The binder covers a patch of 50S ribosomal protein L23 from Ignisphaera made of two loops, a strand residue and the neighbouring helices. The surface mixes lysine, arginine and acidic side chains with tyrosines and small nonpolar residues. The binder is an antibody Fv, and every structure and binding outcome described here is inferred by computation rather than observed.

Target sequence: MNNEESRIVDKNKTVISFVTTEKAYLLAEKYNYIVIKTYRSVNKKQIKEFIEKSYNVKVVKVNTLIDRDGYKKAYVKLAPEYRALDIMERTSR

Starting design: VH: QVQLVQSGAEVKKPGASVKVSCKASGYSITDWYMNWMRQAPGQGLEWMGWIAGYDGSIKYADKFQGRVTFTLDTSISTAYMELSRLRSDDTAVYYCARAPEGAPAFAYWGQGTLVTVSS VL: DVVMTQSPLSLPVTLGQPASISCRSSQSLDSIFLLNRFHWYLQKPGQSPQLLIYKVSDRASGVPDRFSGSGSGTDFTLKISRVEAEDVGVYYCMQAFPNSPTFGQGTKLEIK

This is the structural model for those sequences.
């Protein structure tokens, strides 16, 4: 494994969109999670690395499930020094 | 109540090492960064680095890379900073600090540990 | 690294008068992520530093409302509307981007 593989993981293939429903905002406010939609092939490590690099934050954990539409939904908890709402506000612009 | 209590003052000779402890109470050190700063007499604040309790990752400031080591002992809720190959310009008060929720700032500070390096 | 430059470095003030401290960053802090990482500290004589203002303008717990922070881009300001004797000490600005915090040189506030 080399640096080329890390760069490939970072190139827009990791995240399709942020989920910005009212429930997602409540999760951000109450529990410091962001919720993203991604491809089934993207694993938790790739999600963590992408979020940390893109927003200069730390990720405590990533939980995933496969949604009814066949895509992966990821729940990404940030370290308490960082606010999930700050990320969601940026992405909703 | 979040409290950070540091070990006592140390006097060292050039070339020695010092290990400063920072005992945390009122929260779980496995959930937070611990930051280290120092302040030479009459000088400003200088960040030395952080250790993240939840995954063990570490960032050392470039100036200290190769001389400083951060560790945690989670069984006694204590962070350690060890600085080796001490020089006279390492004489300073050393601080541990933790952030508040929601900002990468330093809301909680230890009382400081004076390390004096003299021949 | 981002260099934080404070002005003035020494600030003598008459009790009850306003005071203002500037901090300039060597790089623009034009996003919410960057502004959320700009903070002010006060170190009173003989004490550890204390968080005064975080995220440019939010007062830390227990900080009186005579302290206010503002700014964007490269220019940030801490204001004290009426200086009291307890405000004596050294004020530091800090930014925490991109994972290497840097402090200004400090501004020593004294009562003249």
């Amino acid at each position: 494994m080399n640096n080329e593989e890390s760069r490939i993981v970072d190139k827009n293939k990791t995240v399709i969109s942020f989920v910005t429903t009212e429930k997602a905002y409540l999760l951000a406010e109450k529990y410091n999670y962001i919720v993203i939609k991604t491809y089934r092939s993207v694993n938790k490590k790739q999600i963590k690395e992408f979020i940390e690099k893109s927003y200069n934050v730390k990720v405590v954990k990533v939980n995933t499930l496969i949604d009814r539409d066949g895509y992966k939904k990821a729940y990404v908890k940030l370290a308490p020094e960082y606010r999930a709402l700050d990320i969601m506000e940026r992405t909703s612009r | 109540q979040v409290q950070l209590v540091q070990s006592g003052a140390e006097v060292k000779k050039p070339g020695a090492s010092v290990k400063v402890s920072c005992k945390a109470s009122g929260y779980s050190i496995t959930d937070w960064y611990m930051n280290w700063m120092r302040q030479a007499p009459g000088q400003g604040l200088e960040w030395m680095g952080w250790i993240a309790g939840y995954d063990g990752s570490i960032k050392y400031a470039d100036k200290f890379q190769g001389r400083v080591t951060f560790t945690l002992d989670t069984s006694i809720s204590t962070a350690y900073m060890e600085l080796s190959r001490l020089r006279s310009d390492d004489t300073a008060v050393y601080y541990c600090a933790r952030a508040p929720e929601g900002a990468p700032a330093f809301a909680y500070w230890g009382q400081g540990t004076l390390v004096t390096v003299s021949s | 690294d981002v260099v934080m430059t404070q002005s003035p470095l020494s600030l003598p003030v008459t009790l009850g008068q306003p005071a203002s401290i500037s901090c300039r960053s060597s790089q623009s802090l034009d996003s919410i992520f960057l502004l959320n990482r700009f903070h002010w500290y006060l170190q009173k004589p003989g004490q550890s530093p204390q968080l005064l203002i975080y995220k440019v303008s939010d007062r830390a717990s227990g900080v009186p409302d005579r302290f206010s922070g503002s700014g964007s881009g490269t220019d940030f300001t801490l204001k004290i509307s009426r200086v009291e004797a307890e405000d004596v000490g050294v004020y530091y600005c800090m930014q925490a981007f991109p994972n290497s915090p840097t402090f200004g040189q400090g501004t020593k506030l004294e009562i003249k």

Binder residues carry the prefix HC (heavy chain) or LC (light chain), and unprefixed residues belong to the target. Numbering runs sequentially along each chain and follows no antibody scheme.

In the starting design, HC Y33, HC W50 and HC Y54 gather around K58, and HC D55 forms a salt bridge with K48. HC W32 and CDR-H3 meet the loop from P80 to Y82, while CDR-L1 reaches Y55, N56, D86 and R90. This design is the initial running best.

In trial 1, swapping in HC A103G, HC P104G and LC F33Y is predicted to leave a weaker binder. Beforehand, HC A103 shares a backbone hydrogen bond with E81, HC P104 rests on Y82, and LC F33 lies against Y55 and R90. The variant cannot be placed reliably on the target. Two adjacent glycines may loosen CDR-H3, though their effect is not separable from the light-chain swap.

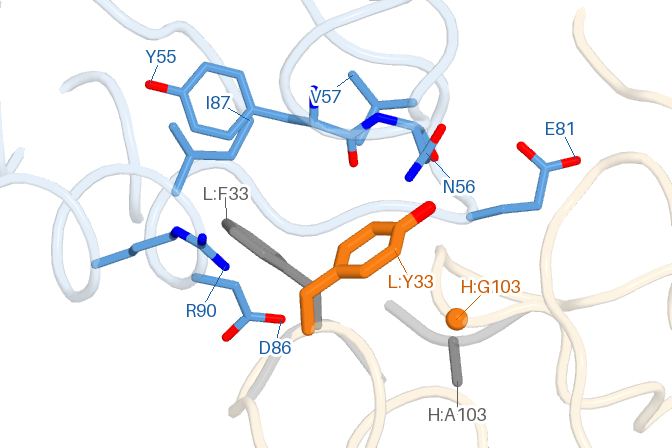
LC F33Y and HC A103G are laid onto the earlier pose near Y55, E81 and R90, with old side chains gray, new ones orange and target residues blue. The close-ups each come from a single predicted structure, whose polar contacts are dashed; only those that persist from model to model count as bonds in the text.

In trial 2, with HC W32Y and LC F33Y, the modelled binder appears to bind less tightly. HC W32 in CDR-H1 normally covers P80 and E81, but no dependable pose emerges for the variant. Both swaps keep an aromatic ring, which suggests that ring size or an added hydroxyl matters at one or both sites.

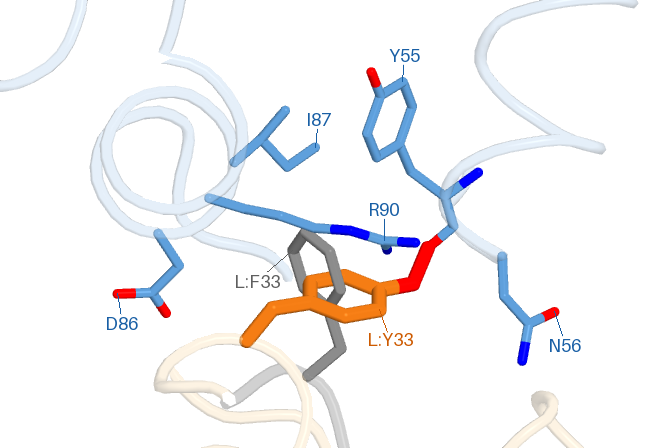
LC F33Y is shown with Y55, D86, I87 and R90.

The HC A99N and HC P100R variant of trial 3 is expected to bind less tightly than the running best. In CDR-H3, HC A99 sits against E81, while HC P100 only grazes P80 and E81. The new contacts are uncertain; asparagine may crowd a space that suits alanine.

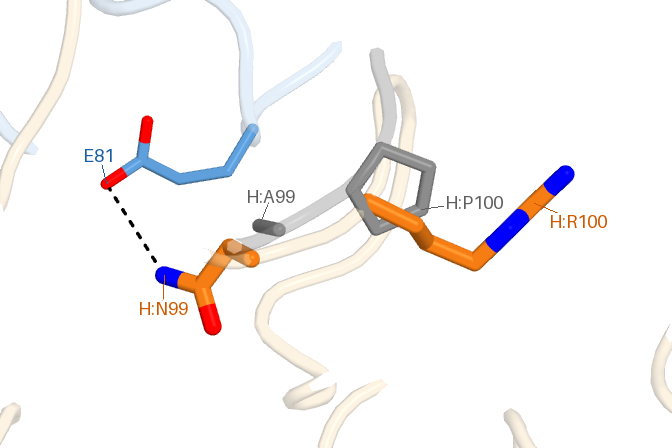
HC A99N and HC P100R are shown with E81.

In trial 4, the HC P100R and LC S31D variant is predicted to perform far better than the running best. HC R100 grazes P80 and E81 as the proline does, LC position 31 has no steady contact before or after, and HC Y33 loses its packing and backbone hydrogen bond with E81. The contacts do not explain the gain. Arginine is evidently acceptable here, casting suspicion on HC A99N in trial 3. Both new swaps are carried forward.

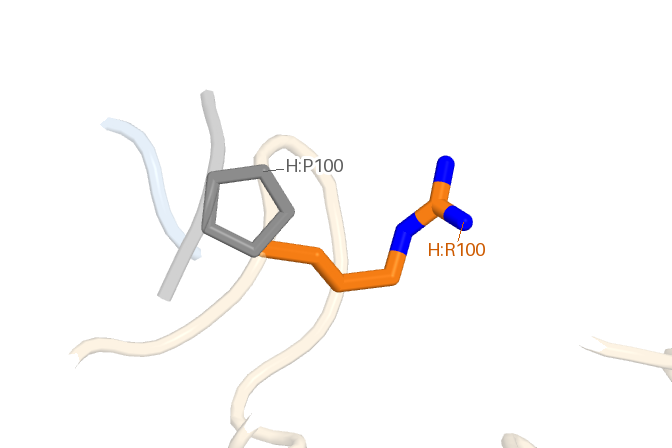
HC P100R is shown, with no target residue near enough to draw.

In trial 5, swapping in HC W32Q and HC E101D is predicted to weaken binding greatly. The tryptophan covers P80 and E81, whereas HC E101 only brushes P80, and the variant has no reliable placement. Losing a broad ring against proline is the likelier cause, although neither swap is tested alone.

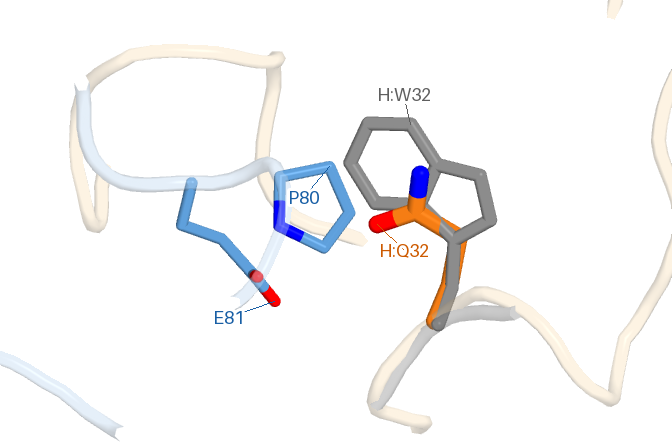
HC W32Q is laid onto the earlier pose beside P80 and E81.

With HC Y33R and HC P104W in trial 6, the modelled binder appears to bind far less tightly. The original residues lie against K58 and Y82, respectively, and the new arrangement is unresolved. Arginine could repel K58, and tryptophan replaces a compact, backbone-constraining residue with a bulky one.

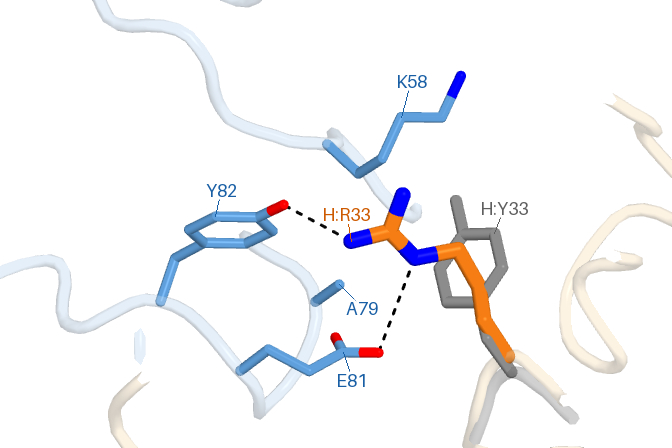
HC Y33R is shown with K58, A79, E81 and Y82.

The HC E101W and HC G102V variant of trial 7 is expected to bind much less tightly than the running best. HC E101 scarcely meets P80, but HC G102 forms a backbone-to-backbone hydrogen bond with it. No convincing pose results, perhaps because branched valine hinders the close approach that glycine allows.

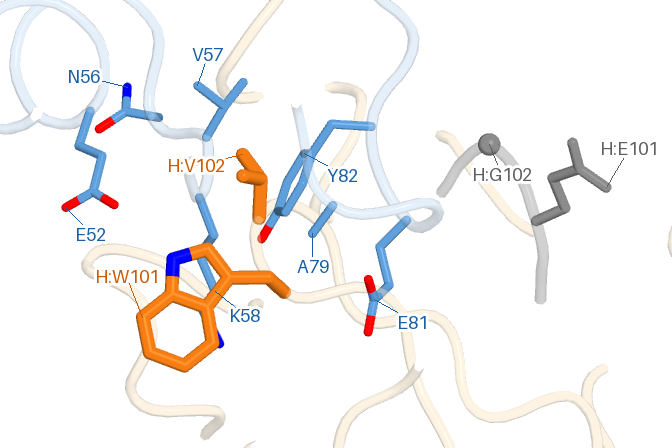
HC G102V and HC E101W are overlaid on the earlier pose near K58, A79, E81 and Y82.

In trial 8, the HC R100Y and LC F33Y variant is predicted to perform far worse than the running best. HC R100 has only marginal contact, while LC F33 nestles against Y55, I87 and R90. The variant's contacts cannot be assigned. Removing the arginine, adding a hydroxyl near nonpolar I87, or both could be responsible.

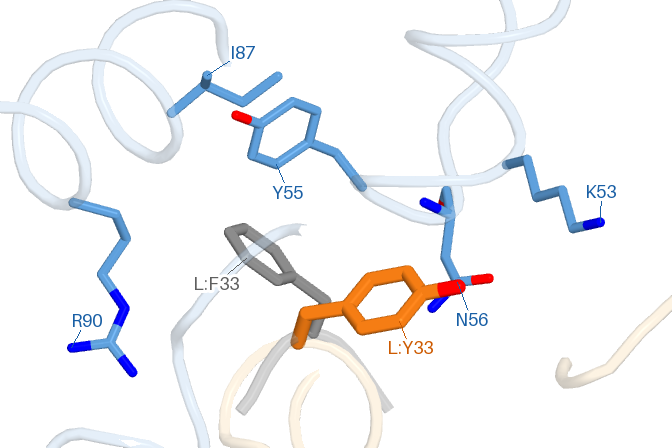
LC F33Y is laid onto the earlier pose beside Y55, I87 and R90.

In trial 9, swapping in HC Y33S and HC W50E is predicted to give a stronger binder. Both aromatic residues previously press against K58. Now HC E50 in CDR-H2 forms a salt bridge with that lysine, HC S33 only skims K58 and E81, and HC Y54 gains contact with A79. Charge pairing or reduced crowding around K58 may account for the benefit. Both swaps enter the running best.

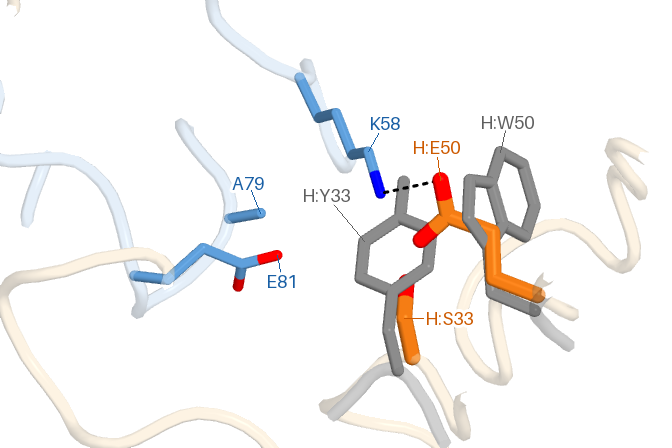
HC Y33S and HC W50E are shown with K58, A79 and E81.

With HC D55N and HC P104Y in trial 10, the modelled binder appears to bind less tightly. Neutral HC N55 gives up the salt bridge to K48 and merely brushes K48 and V59. HC Y104 leans on E81, whereas the proline meets Y82, and HC S33 gains a backbone hydrogen bond to E81. The lost charge pair plausibly outweighs these additions.

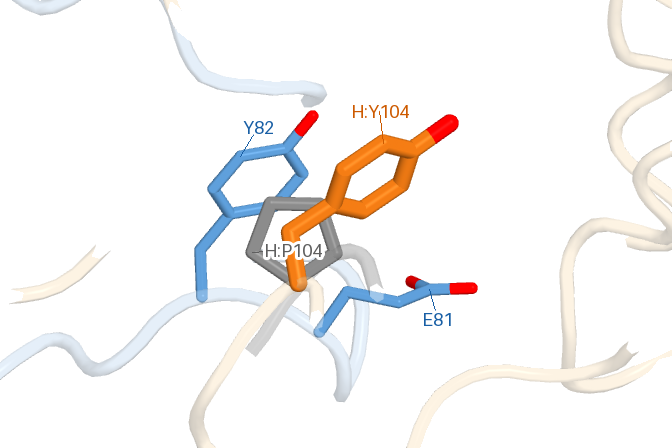
HC P104Y is shown with E81 and Y82.

The trial 11 variant, with HC W32Y, HC Y54M and LC F33R, is expected to bind far less tightly than the running best. The swaps disturb HC W32 on P80, HC Y54 on V60 and A79, and LC F33 among Y55, D86, I87 and R90. Poorer aromatic packing is a reasonable inference, but there is no trustworthy pose to show where.

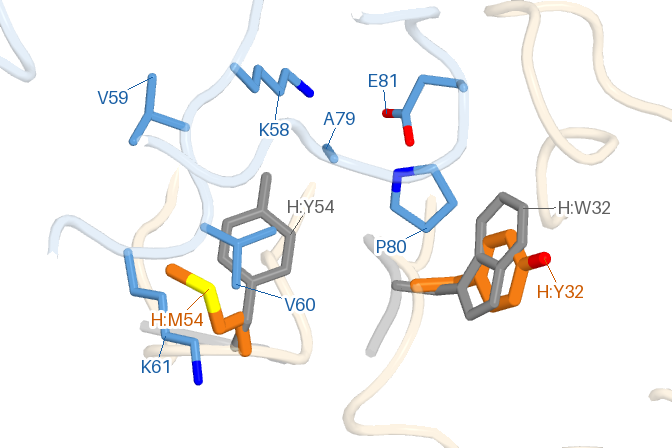
HC Y54M and HC W32Y are overlaid on the earlier pose near V60, A79, P80 and E81.

In trial 12, the HC D31R, HC S33A and HC D55R variant is predicted to perform far worse than the running best. HC D31 and HC S33 touch the target only lightly, whereas HC D55 pairs with K48. The new pose is uncertain, but turning two acids into arginines probably suits this lysine-bearing surface poorly.

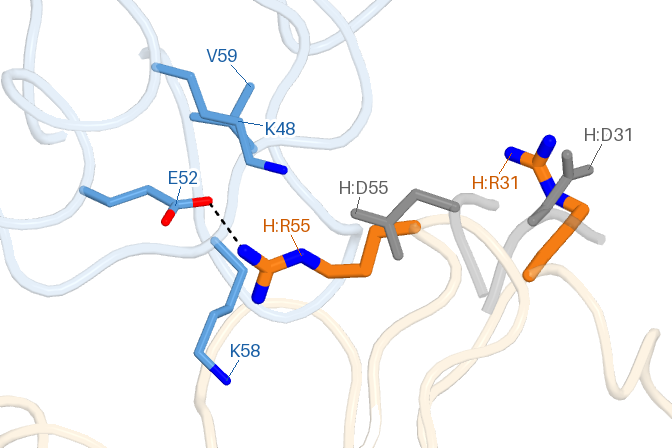
HC D55R and HC D31R are shown with K48, E52, K58 and V59.

In trial 13, swapping in HC S33D, HC E101F and LC L34M is predicted to leave a much weaker binder. The original heavy-chain residues make only glancing contact, LC L34 makes no steady contact, and the variant finds no reliable position. Aspartate near E81 might be repelled, but the contacts offer no clear explanation.

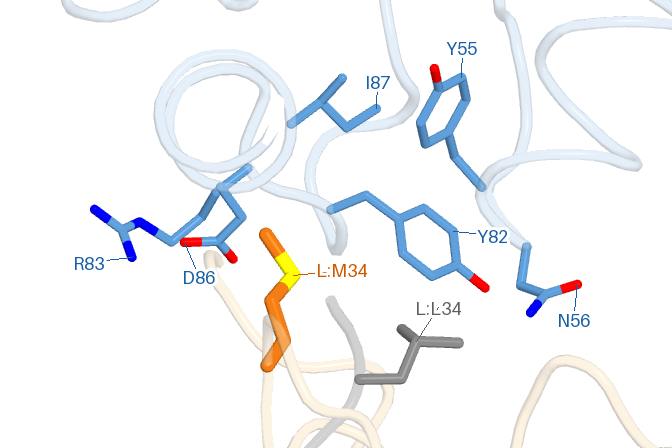
LC L34M is laid onto the earlier pose near Y55, Y82, R83 and D86.

With HC E50W, HC Y54W and LC R37Y in trial 14, the modelled binder appears to bind more tightly. HC W50 trades the K58 salt bridge for packing. HC W54 keeps the tyrosine's contacts with V60 and A79, extends across K58 and V59, and hydrogen bonds to the V59 backbone, as an indole NH can. LC R37 has no steady contact at this stage, whereas LC Y37 lies against N56 and Y82 and hydrogen bonds to the backbones of Y55 and N56. LC P98 also gains contact with K58. Rings that both cover surface and bond to backbone probably help, though no swap can be credited alone. All three are carried forward.

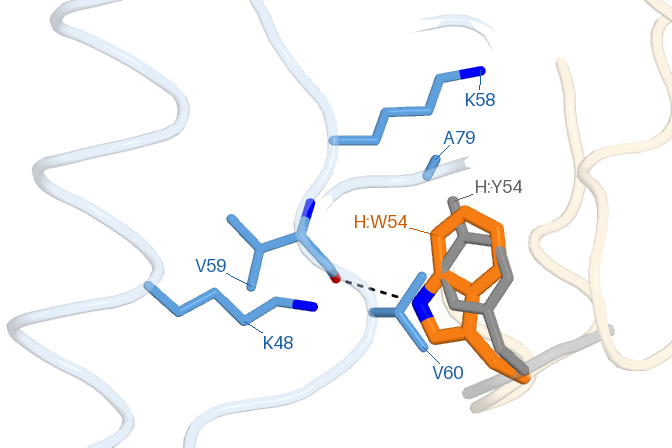
HC Y54W is shown with K48, K58, V59, V60 and A79.

The trial 15 variant, with HC W32N, HC S33Q and LC P98T, is expected to bind far less tightly than the running best. HC N32 only grazes P80, where tryptophan covers P80 and E81, and HC Q33 lacks the serine's hydrogen bond to K58. In CDR-L3, LC T98 loses the proline's contacts with N56, V57 and K58. The pose shifts, and LC Y37 loses its backbone hydrogen bonds and its packing against N56, suggesting that these contacts support one another.

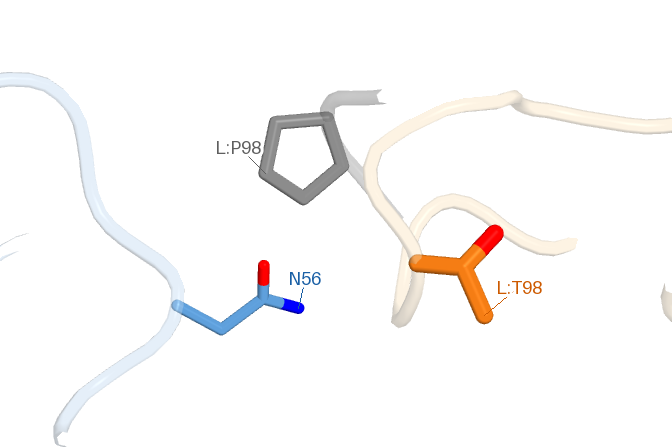
LC P98T is shown near N56, with the old binder laid onto the new pose.

In trial 16, the HC D31M and HC W54Q variant is predicted to perform far worse than the running best. HC position 31 skims P80 either way, but HC Q54 retains only V60 among the tryptophan's partners. HC W50 loses its packing with K58, as does LC P98 with N56 and K58. New contacts from HC A52 and HC D55 to K58, and from HC S33 to E81, apparently fail to compensate. The missing indole is the likelier cause.

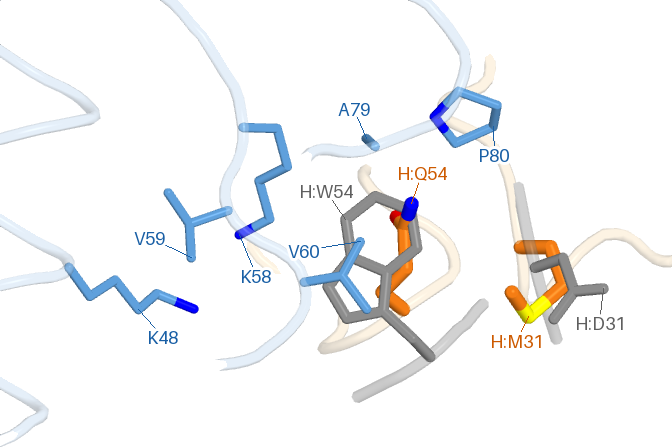
HC W54Q and HC D31M are shown with K58, V59, V60, A79 and P80.

In trial 17, swapping in HC S33Y, HC A103K and LC F33Y is predicted to weaken binding greatly. The replaced residues supply, respectively, a hydrogen bond to K58, a backbone bond to E81 and packing against the helices. No dependable pose remains. LC F33Y again accompanies a loss, but crowding from either larger heavy-chain residue could contribute.

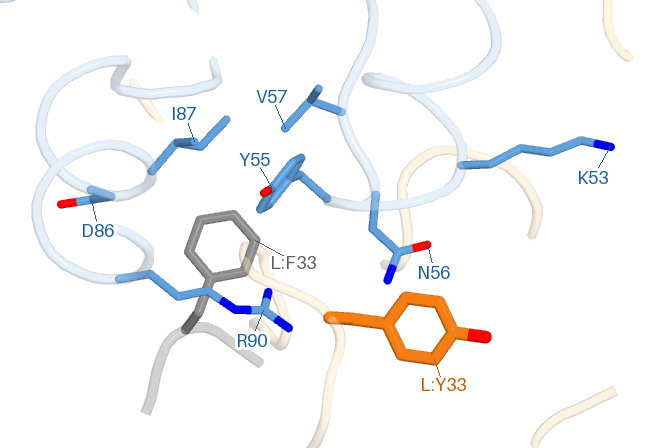
LC F33Y is overlaid on the earlier pose near Y55, D86, I87 and R90.

With HC A103R and LC P98E in trial 18, the modelled binder appears to bind less tightly. HC R103 keeps the backbone bond to E81 and adds a salt bridge with D86, but approaches the like charge of R83, which LC K55 no longer does. LC E98 replaces packing on N56, V57 and K58 with a backbone hydrogen bond to N56, and LC N99 gains hydrogen bonds to Y82 and the V57 backbone. The added polar contacts seem not to repay the loss of the proline's fit.

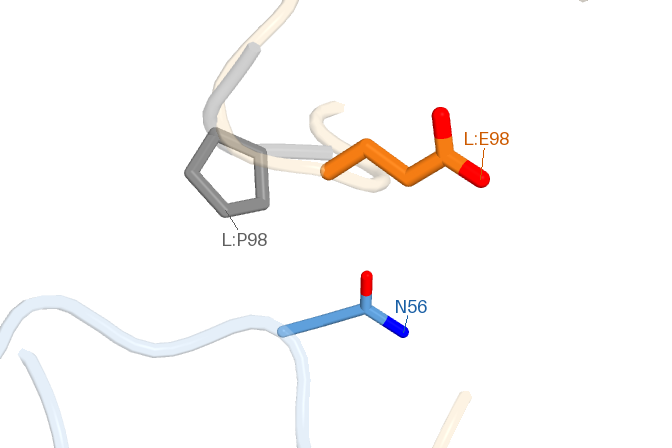
LC P98E is shown near N56, with the old binder laid onto the new pose.

The best design overall is the trial 14 variant, which has a confidently modelled interface and is predicted to bind far better than the start. It differs from the start by HC Y33S, HC Y54W, HC P100R, LC S31D and LC R37Y.

Final design: VH: QVQLVQSGAEVKKPGASVKVSCKASGYSITDWSMNWMRQAPGQGLEWMGWIAGWDGSIKYADKFQGRVTFTLDTSISTAYMELSRLRSDDTAVYYCARAREGAPAFAYWGQGTLVTVSS VL: DVVMTQSPLSLPVTLGQPASISCRSSQSLDDIFLLNYFHWYLQKPGQSPQLLIYKVSDRASGVPDRFSGSGSGTDFTLKISRVEAEDVGVYYCMQAFPNSPTFGQGTKLEIK

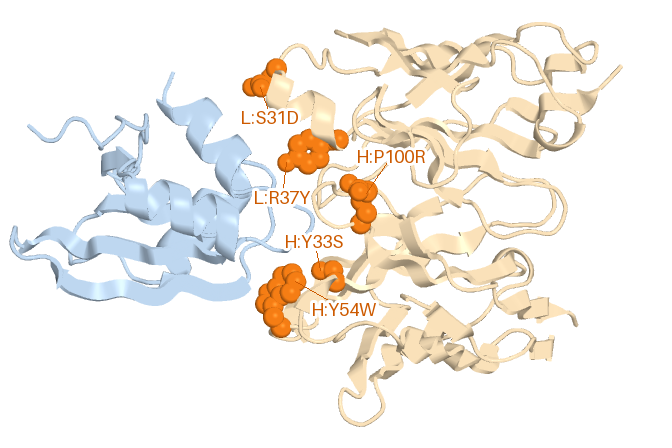
The whole final complex is shown with the target pale blue, the binder pale orange and side chains that differ from the start as orange spheres.

Against this target, the predictions favor broad aromatic contacts supported by hydrogen bonds to the target backbone. These come from HC W54 across K58 to V60 and A79, HC W32 over P80 and E81, LC Y37 at Y55, N56 and Y82, and LC F33 against the helices. Around K58, they favor small, polar HC S33 and compact LC P98, while HC position 50 accommodates tryptophan or glutamate in the combinations tried. They also favor acidic HC D55 opposite K48, and a CDR-H3 that keeps HC A99, HC G102, HC A103 and HC P104 close to the loop from P80 to Y82. HC R100 and LC D31 are favored as a pair, for reasons the contacts do not reveal.

The predictions disfavor shrinking the tryptophans at HC positions 32 and 54, replacing LC F33 or LC P98, removing the charge of HC D55, and loosening or enlarging the small CDR-H3 residues. Extra polar contacts are not expected to make up reliably for lost packing. Because every trial combines swaps, each preference at a single position remains an inference.